A glycine, with no side chain to cover its backbone, sits near lysines and an arginine on a strand of our target, the prevent-host-death protein from Cetobacterium.

Target sequence: MAINKISMKDYNRFIENILNELEIGKRVNLLTFKRDRKVSIIKISNEKFAVEEDGFKQKKFDDLNRHQVVKLMDKLRDIEFPRSNMLHINRK

The binder is a nanobody, starting from this sequence: EVQLVESGGGLVQPGGSLRLSCAASGRTFSDHAMAWFRQAPGQEREFVAGISRSGSSTLYADSVRGRFTNSRDNSKNTLYLQMNSLRAEDTAVYYCAAGSERSSYFGSDEDEYAYWGQGTLVTVSS

Numbering runs sequentially along each chain, rather than by an antibody scheme. However believable they look, all structures and outcomes here are computed, not measured.

Problem: What happens if the binder's third variable loop, CDR3, takes S103M and G107Q?

Solution: The pair is predicted to be damaging. Both replacements add bulk, but neither this variant nor the start settles reliably on the target, so contacts cannot tell us why.

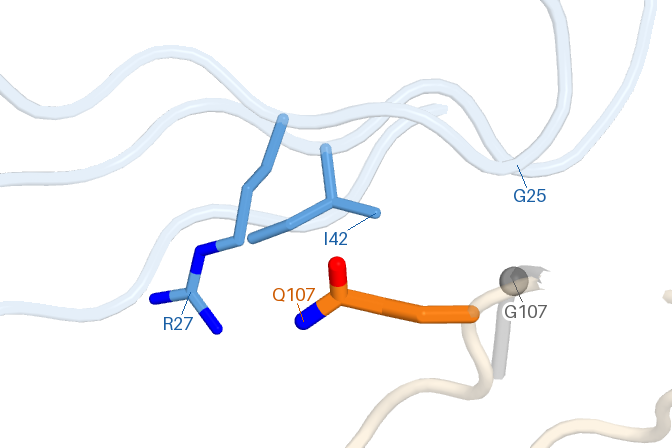
G107Q near target G25, R27 and I42, with the old binder laid onto the new pose, the old side chain gray, the new orange and target residues blue. These views use one predicted model apiece and draw its polar contacts as dashes; the text goes by what most predictions agree on, which may be fewer bonds.

Problem: How do S52L and S57K fare in the binder's CDR2 loop?

Solution: They are expected to hurt. Small serines give way to a greasy leucine and a positive lysine, and the binder's placement remains too uncertain to interpret.

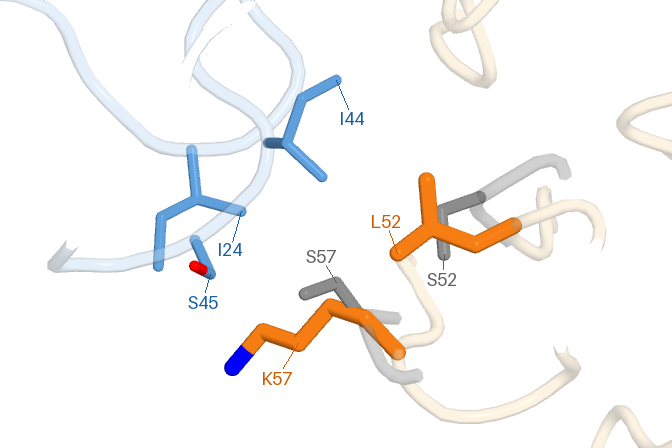
S52L and S57K with target I24, I44 and S45.

Problem: Does removing a hydroxyl from CDR3, with Y105F, matter?

Solution: The replacement is predicted to weaken binding. The ring survives, so the hydroxyl may be useful, though no trustworthy pose shows how.

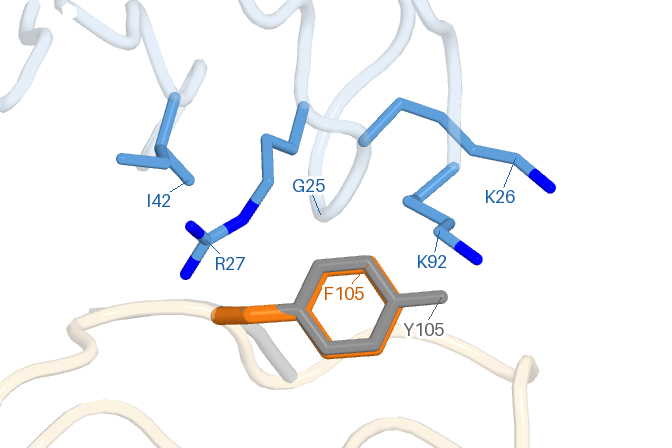
Y105F with target G25, K26, R27, I42 and K92.

Problem: What about opposite charges in CDR3, S103E and G107R?

Solution: This variant is also expected to hurt, again without a dependable pose to explain it. The start remains the running best.

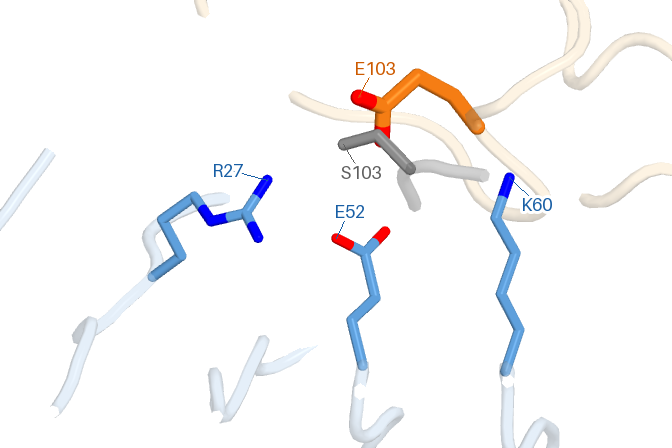
S103E with target R27, E52 and K60.

Problem: F106W and D109E enlarge a ring and lengthen an acid in CDR3. What follows?

Solution: Weaker binding is predicted, conservative as both replacements are. The placement is still unresolved, and neither is kept.

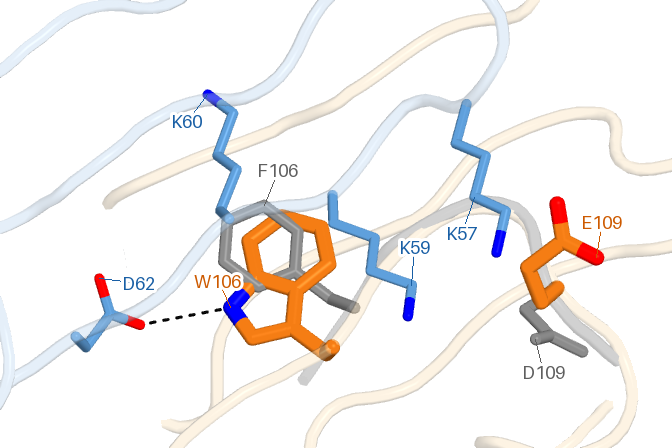
F106W and D109E with target K57, K59, K60 and D62, the old binder laid onto the new pose.

Problem: What comes of S57G in CDR2 with S103T in CDR3?

Solution: The pair is predicted to strengthen binding greatly and becomes the running best. A well-defined pose appears, with binder T103 hydrogen-bonding to target R27 and E52, and binder G57 grazing target I44. Threonine keeps serine's hydroxyl while its branch may steady the loop, and glycine may make room. We cannot divide the credit.

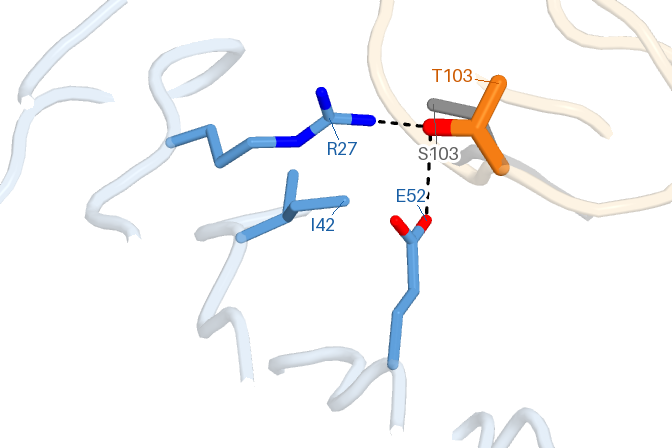
S103T with target R27, I42 and E52.

Problem: How does this design respond to L59R in CDR2 and Y105L in CDR3?

Solution: The variant is predicted to be severely damaging. Binder L59 had brushed target I24, G25 and K26, and binder Y105 had rested against target R27 and K92. Now the pose dissolves. Arginine may repel target K26, while leucine lacks the flat ring that suits long, positive side chains.

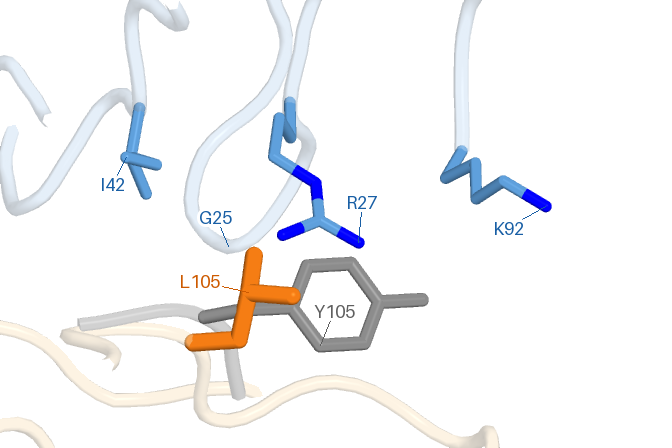
Y105L with target G25, R27, I42 and K92.

Problem: Suppose CDR3 takes S104R and G107S. What then?

Solution: They are expected to hurt badly, leaving no reliable placement. In the running best, binder S104 hydrogen-bonds to target D62 and, through backbone, to target E52, while binder G107 bonds backbone to backbone with target G25. Arginine may be too large, or serine may disturb that close approach between glycines.

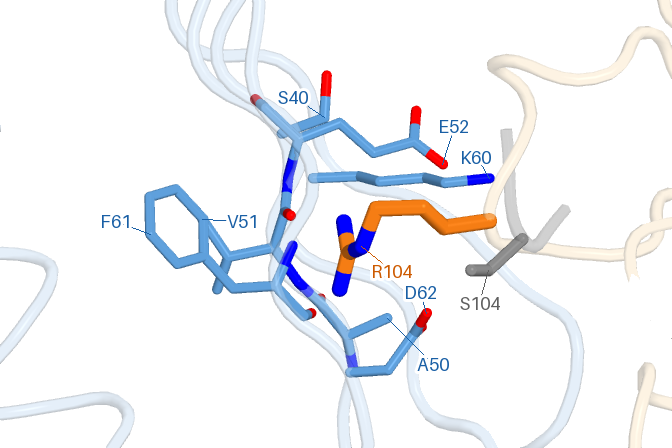
S104R laid onto the earlier pose, with target residues including E52, K60 and D62.

Problem: What does a lone replacement in CDR2, S56D, do?

Solution: It is predicted to be advantageous and joins the running best. The serine only skimmed target I44 and S45, whereas the aspartate forms a salt bridge with target K48. That charge pairing is the likely reason.

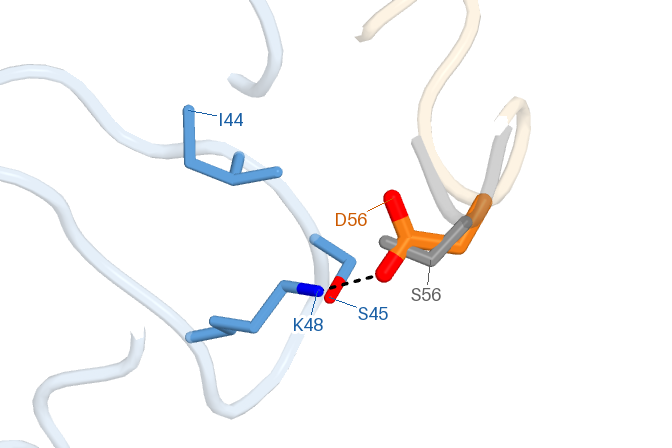
S56D with target I44, S45 and K48.

Problem: What if two binder arginines become lysines, R53K and R102K?

Solution: The pair is predicted to be tolerated, with no clear change, and is not kept. Binder position 53 loses its salt bridge to target D62 and stays near the positive target K60. Binder position 102 trades a bridge to target D54 for glancing contact with target E52 and K60. Those bridges seem dispensable.

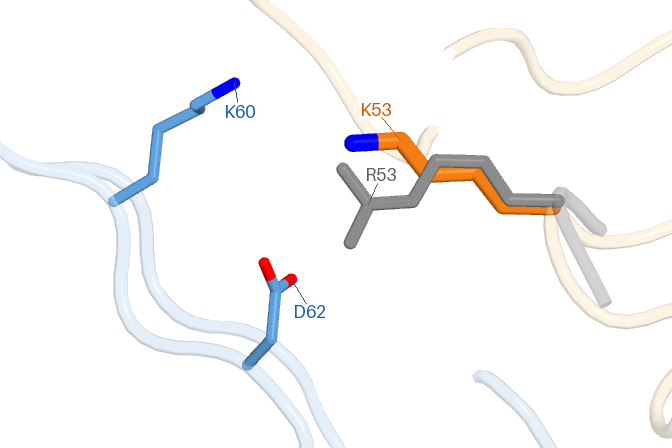
R53K with target K60 and D62.

Problem: How do R53L in CDR2 and Y105W in CDR3 compare with the running best?

Solution: They are predicted to weaken binding. Leucine sheds both the repulsion from target K60 and the bridge to target D62. Tryptophan lies against target R27 and I42, leaving K92, and hydrogen-bonds to the backbone of target G25. Meanwhile binder G107 loses its bond to that glycine, and binder L59 its contact with target K26. The larger ring may displace its neighbours.

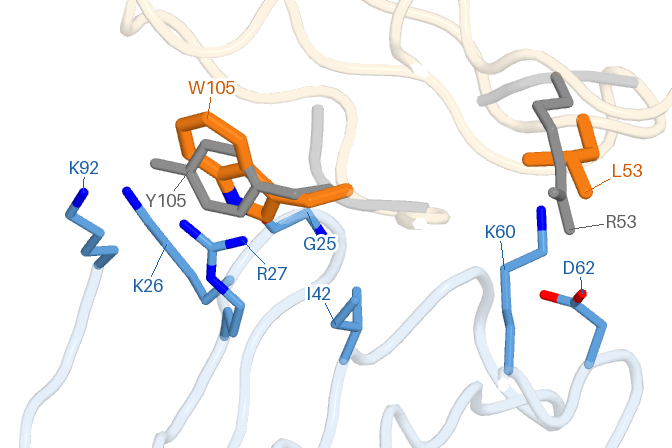
R53L and Y105W with target residues including G25, R27, I42, K60 and D62.

Problem: What do you expect from L59W with Y105I?

Solution: A large loss of binding is predicted. Binder L59 had leaned on target G25 and K26, and binder Y105 on target R27 and K92, but the variant has no settled pose. Tryptophan may crowd the strand, or isoleucine may be a poor substitute for the ring.

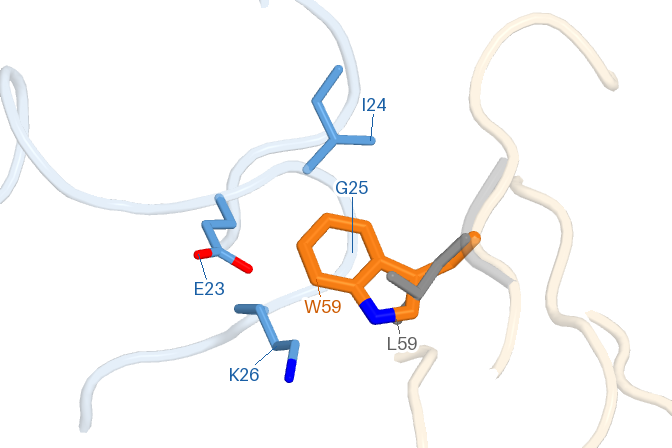
L59W laid onto the earlier pose, with target E23, I24, G25 and K26.

Problem: And if CDR3 carries R102S and Y105L?

Solution: This is expected to hurt greatly. The pose becomes uncertain, and with it go the bridge to target D54 and the ring contacts with target R27 and K92. Losing that bridge was tolerated earlier, so suspicion falls on Y105L.

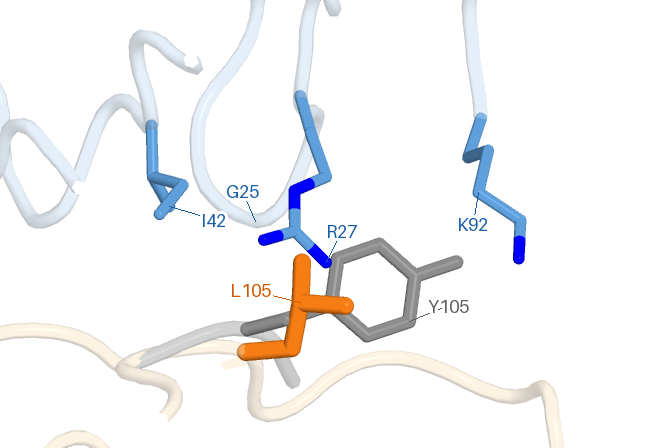
Y105L with target G25, R27, I42 and K92.

Problem: Where do D56A in CDR2 and G107S in CDR3 lead?

Solution: They are predicted to be highly damaging, and no convincing pose remains. Alanine cannot form the bridge to target K48, and serine may upset the backbone bond with target G25. Either could contribute.

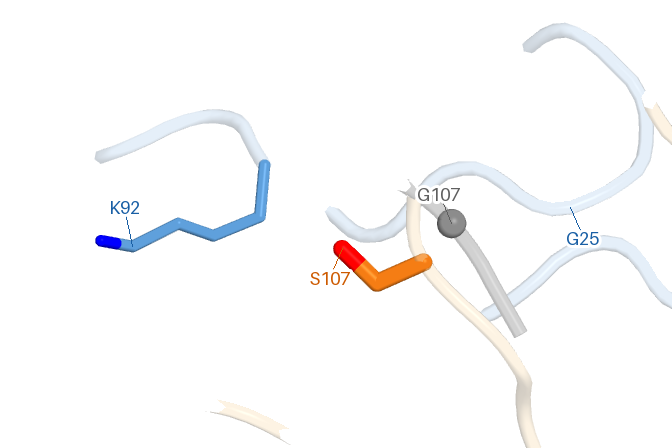
G107S laid onto the earlier pose, with target G25 and K92.

Problem: What does S54K, a new positive charge in CDR2, bring?

Solution: Predicted binding is about unchanged, and the running best stands. The serine lightly touched target K48. The lysine bridges to target D63 but sits near the like charge of K48, so attraction and repulsion may cancel.

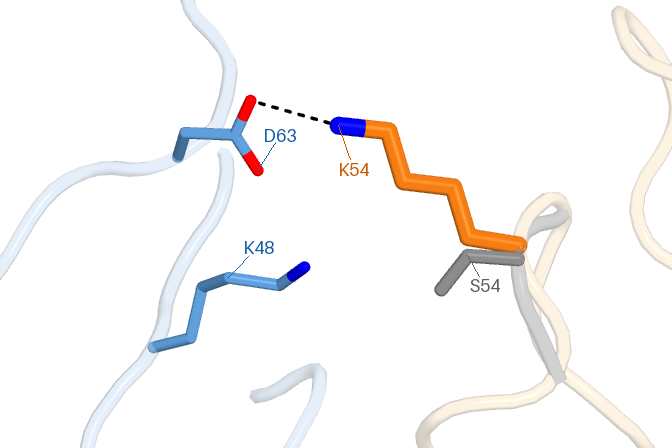
S54K with target K48 and D63.

Problem: How does R53K fare alongside D109S in CDR3?

Solution: The pair is expected to help, and both enter the running best. Binder K53 again forfeits the bridge to target D62 and remains near target K60. Binder position 109 gives up its bridge to target K92, but binder D111 and E112 now pair with that lysine, E112 also nestling against it. This rearrangement may explain the gain, though neither replacement is tested alone.

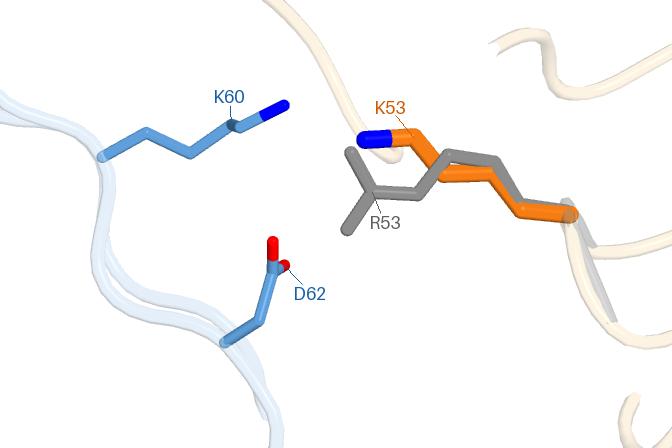
R53K with target K60 and D62.

Problem: What is the effect of S54D in CDR2 with S108T in CDR3?

Solution: The variant is predicted to be tolerated, without clear gain, and is not adopted. The aspartate turns a faint contact with target K48 into a salt bridge but approaches the negative target D63, perhaps another even trade. Binder position 108, previously without a steady partner, grazes target K26. Binder Y105 also gains contact with K26, and binder F106 a backbone bond with target G25, yet these additions bring no evident benefit.

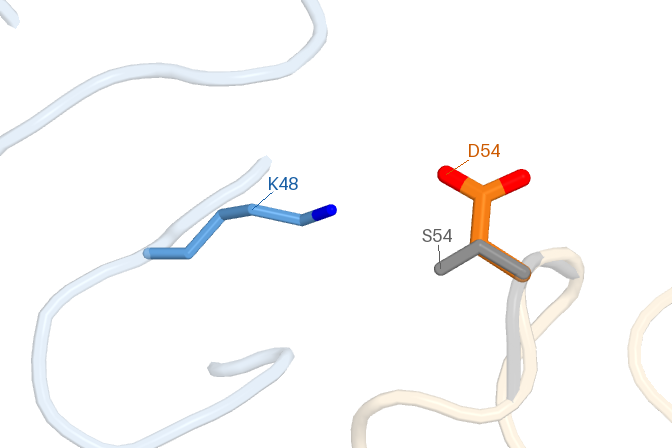
S54D with target K48.

The overall best design carries R53K, S56D, S57G, S103T and D109S. It has a confidently modelled interface and is predicted to bind far better than the start.

Final sequence: EVQLVESGGGLVQPGGSLRLSCAASGRTFSDHAMAWFRQAPGQEREFVAGISKSGDGTLYADSVRGRFTNSRDNSKNTLYLQMNSLRAEDTAVYYCAAGSERTSYFGSSEDEYAYWGQGTLVTVSS

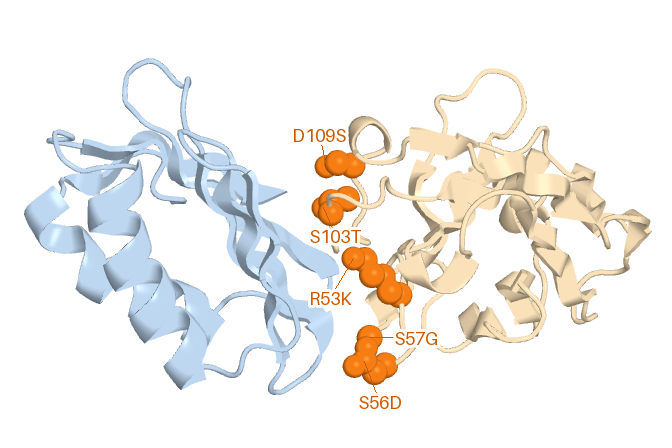
The whole final complex, with the target pale blue, the binder pale orange and side chains that differ from the start as orange spheres.

What, then, does this target want? The predictions favor an interface carried mainly by the binder's CDR3. Small hydroxyl residues, T103 and S104, supply hydrogen bonds to target R27, E52 and D62. Binder Y105 lays its ring against target R27 and K92, binder F106 covers target I24, G25 and I44, and binder G107 meets the backbone of target G25.

Around this core, they favor acids facing lysines: binder D56 for target K48, and binder D111 and E112 for target K92, with serine at binder position 109. In CDR2, the favored design also has glycine at 57 and leucine at 59, the latter against target K26.

They argue against replacing binder Y105 or G107, since every variant doing so fares worse, and, less certainly, against bulk at binder positions 59 and 104. A charge at binder position 54 offers no predicted gain with either sign, apparently because the target presents both an attracting and a repelling neighbour there.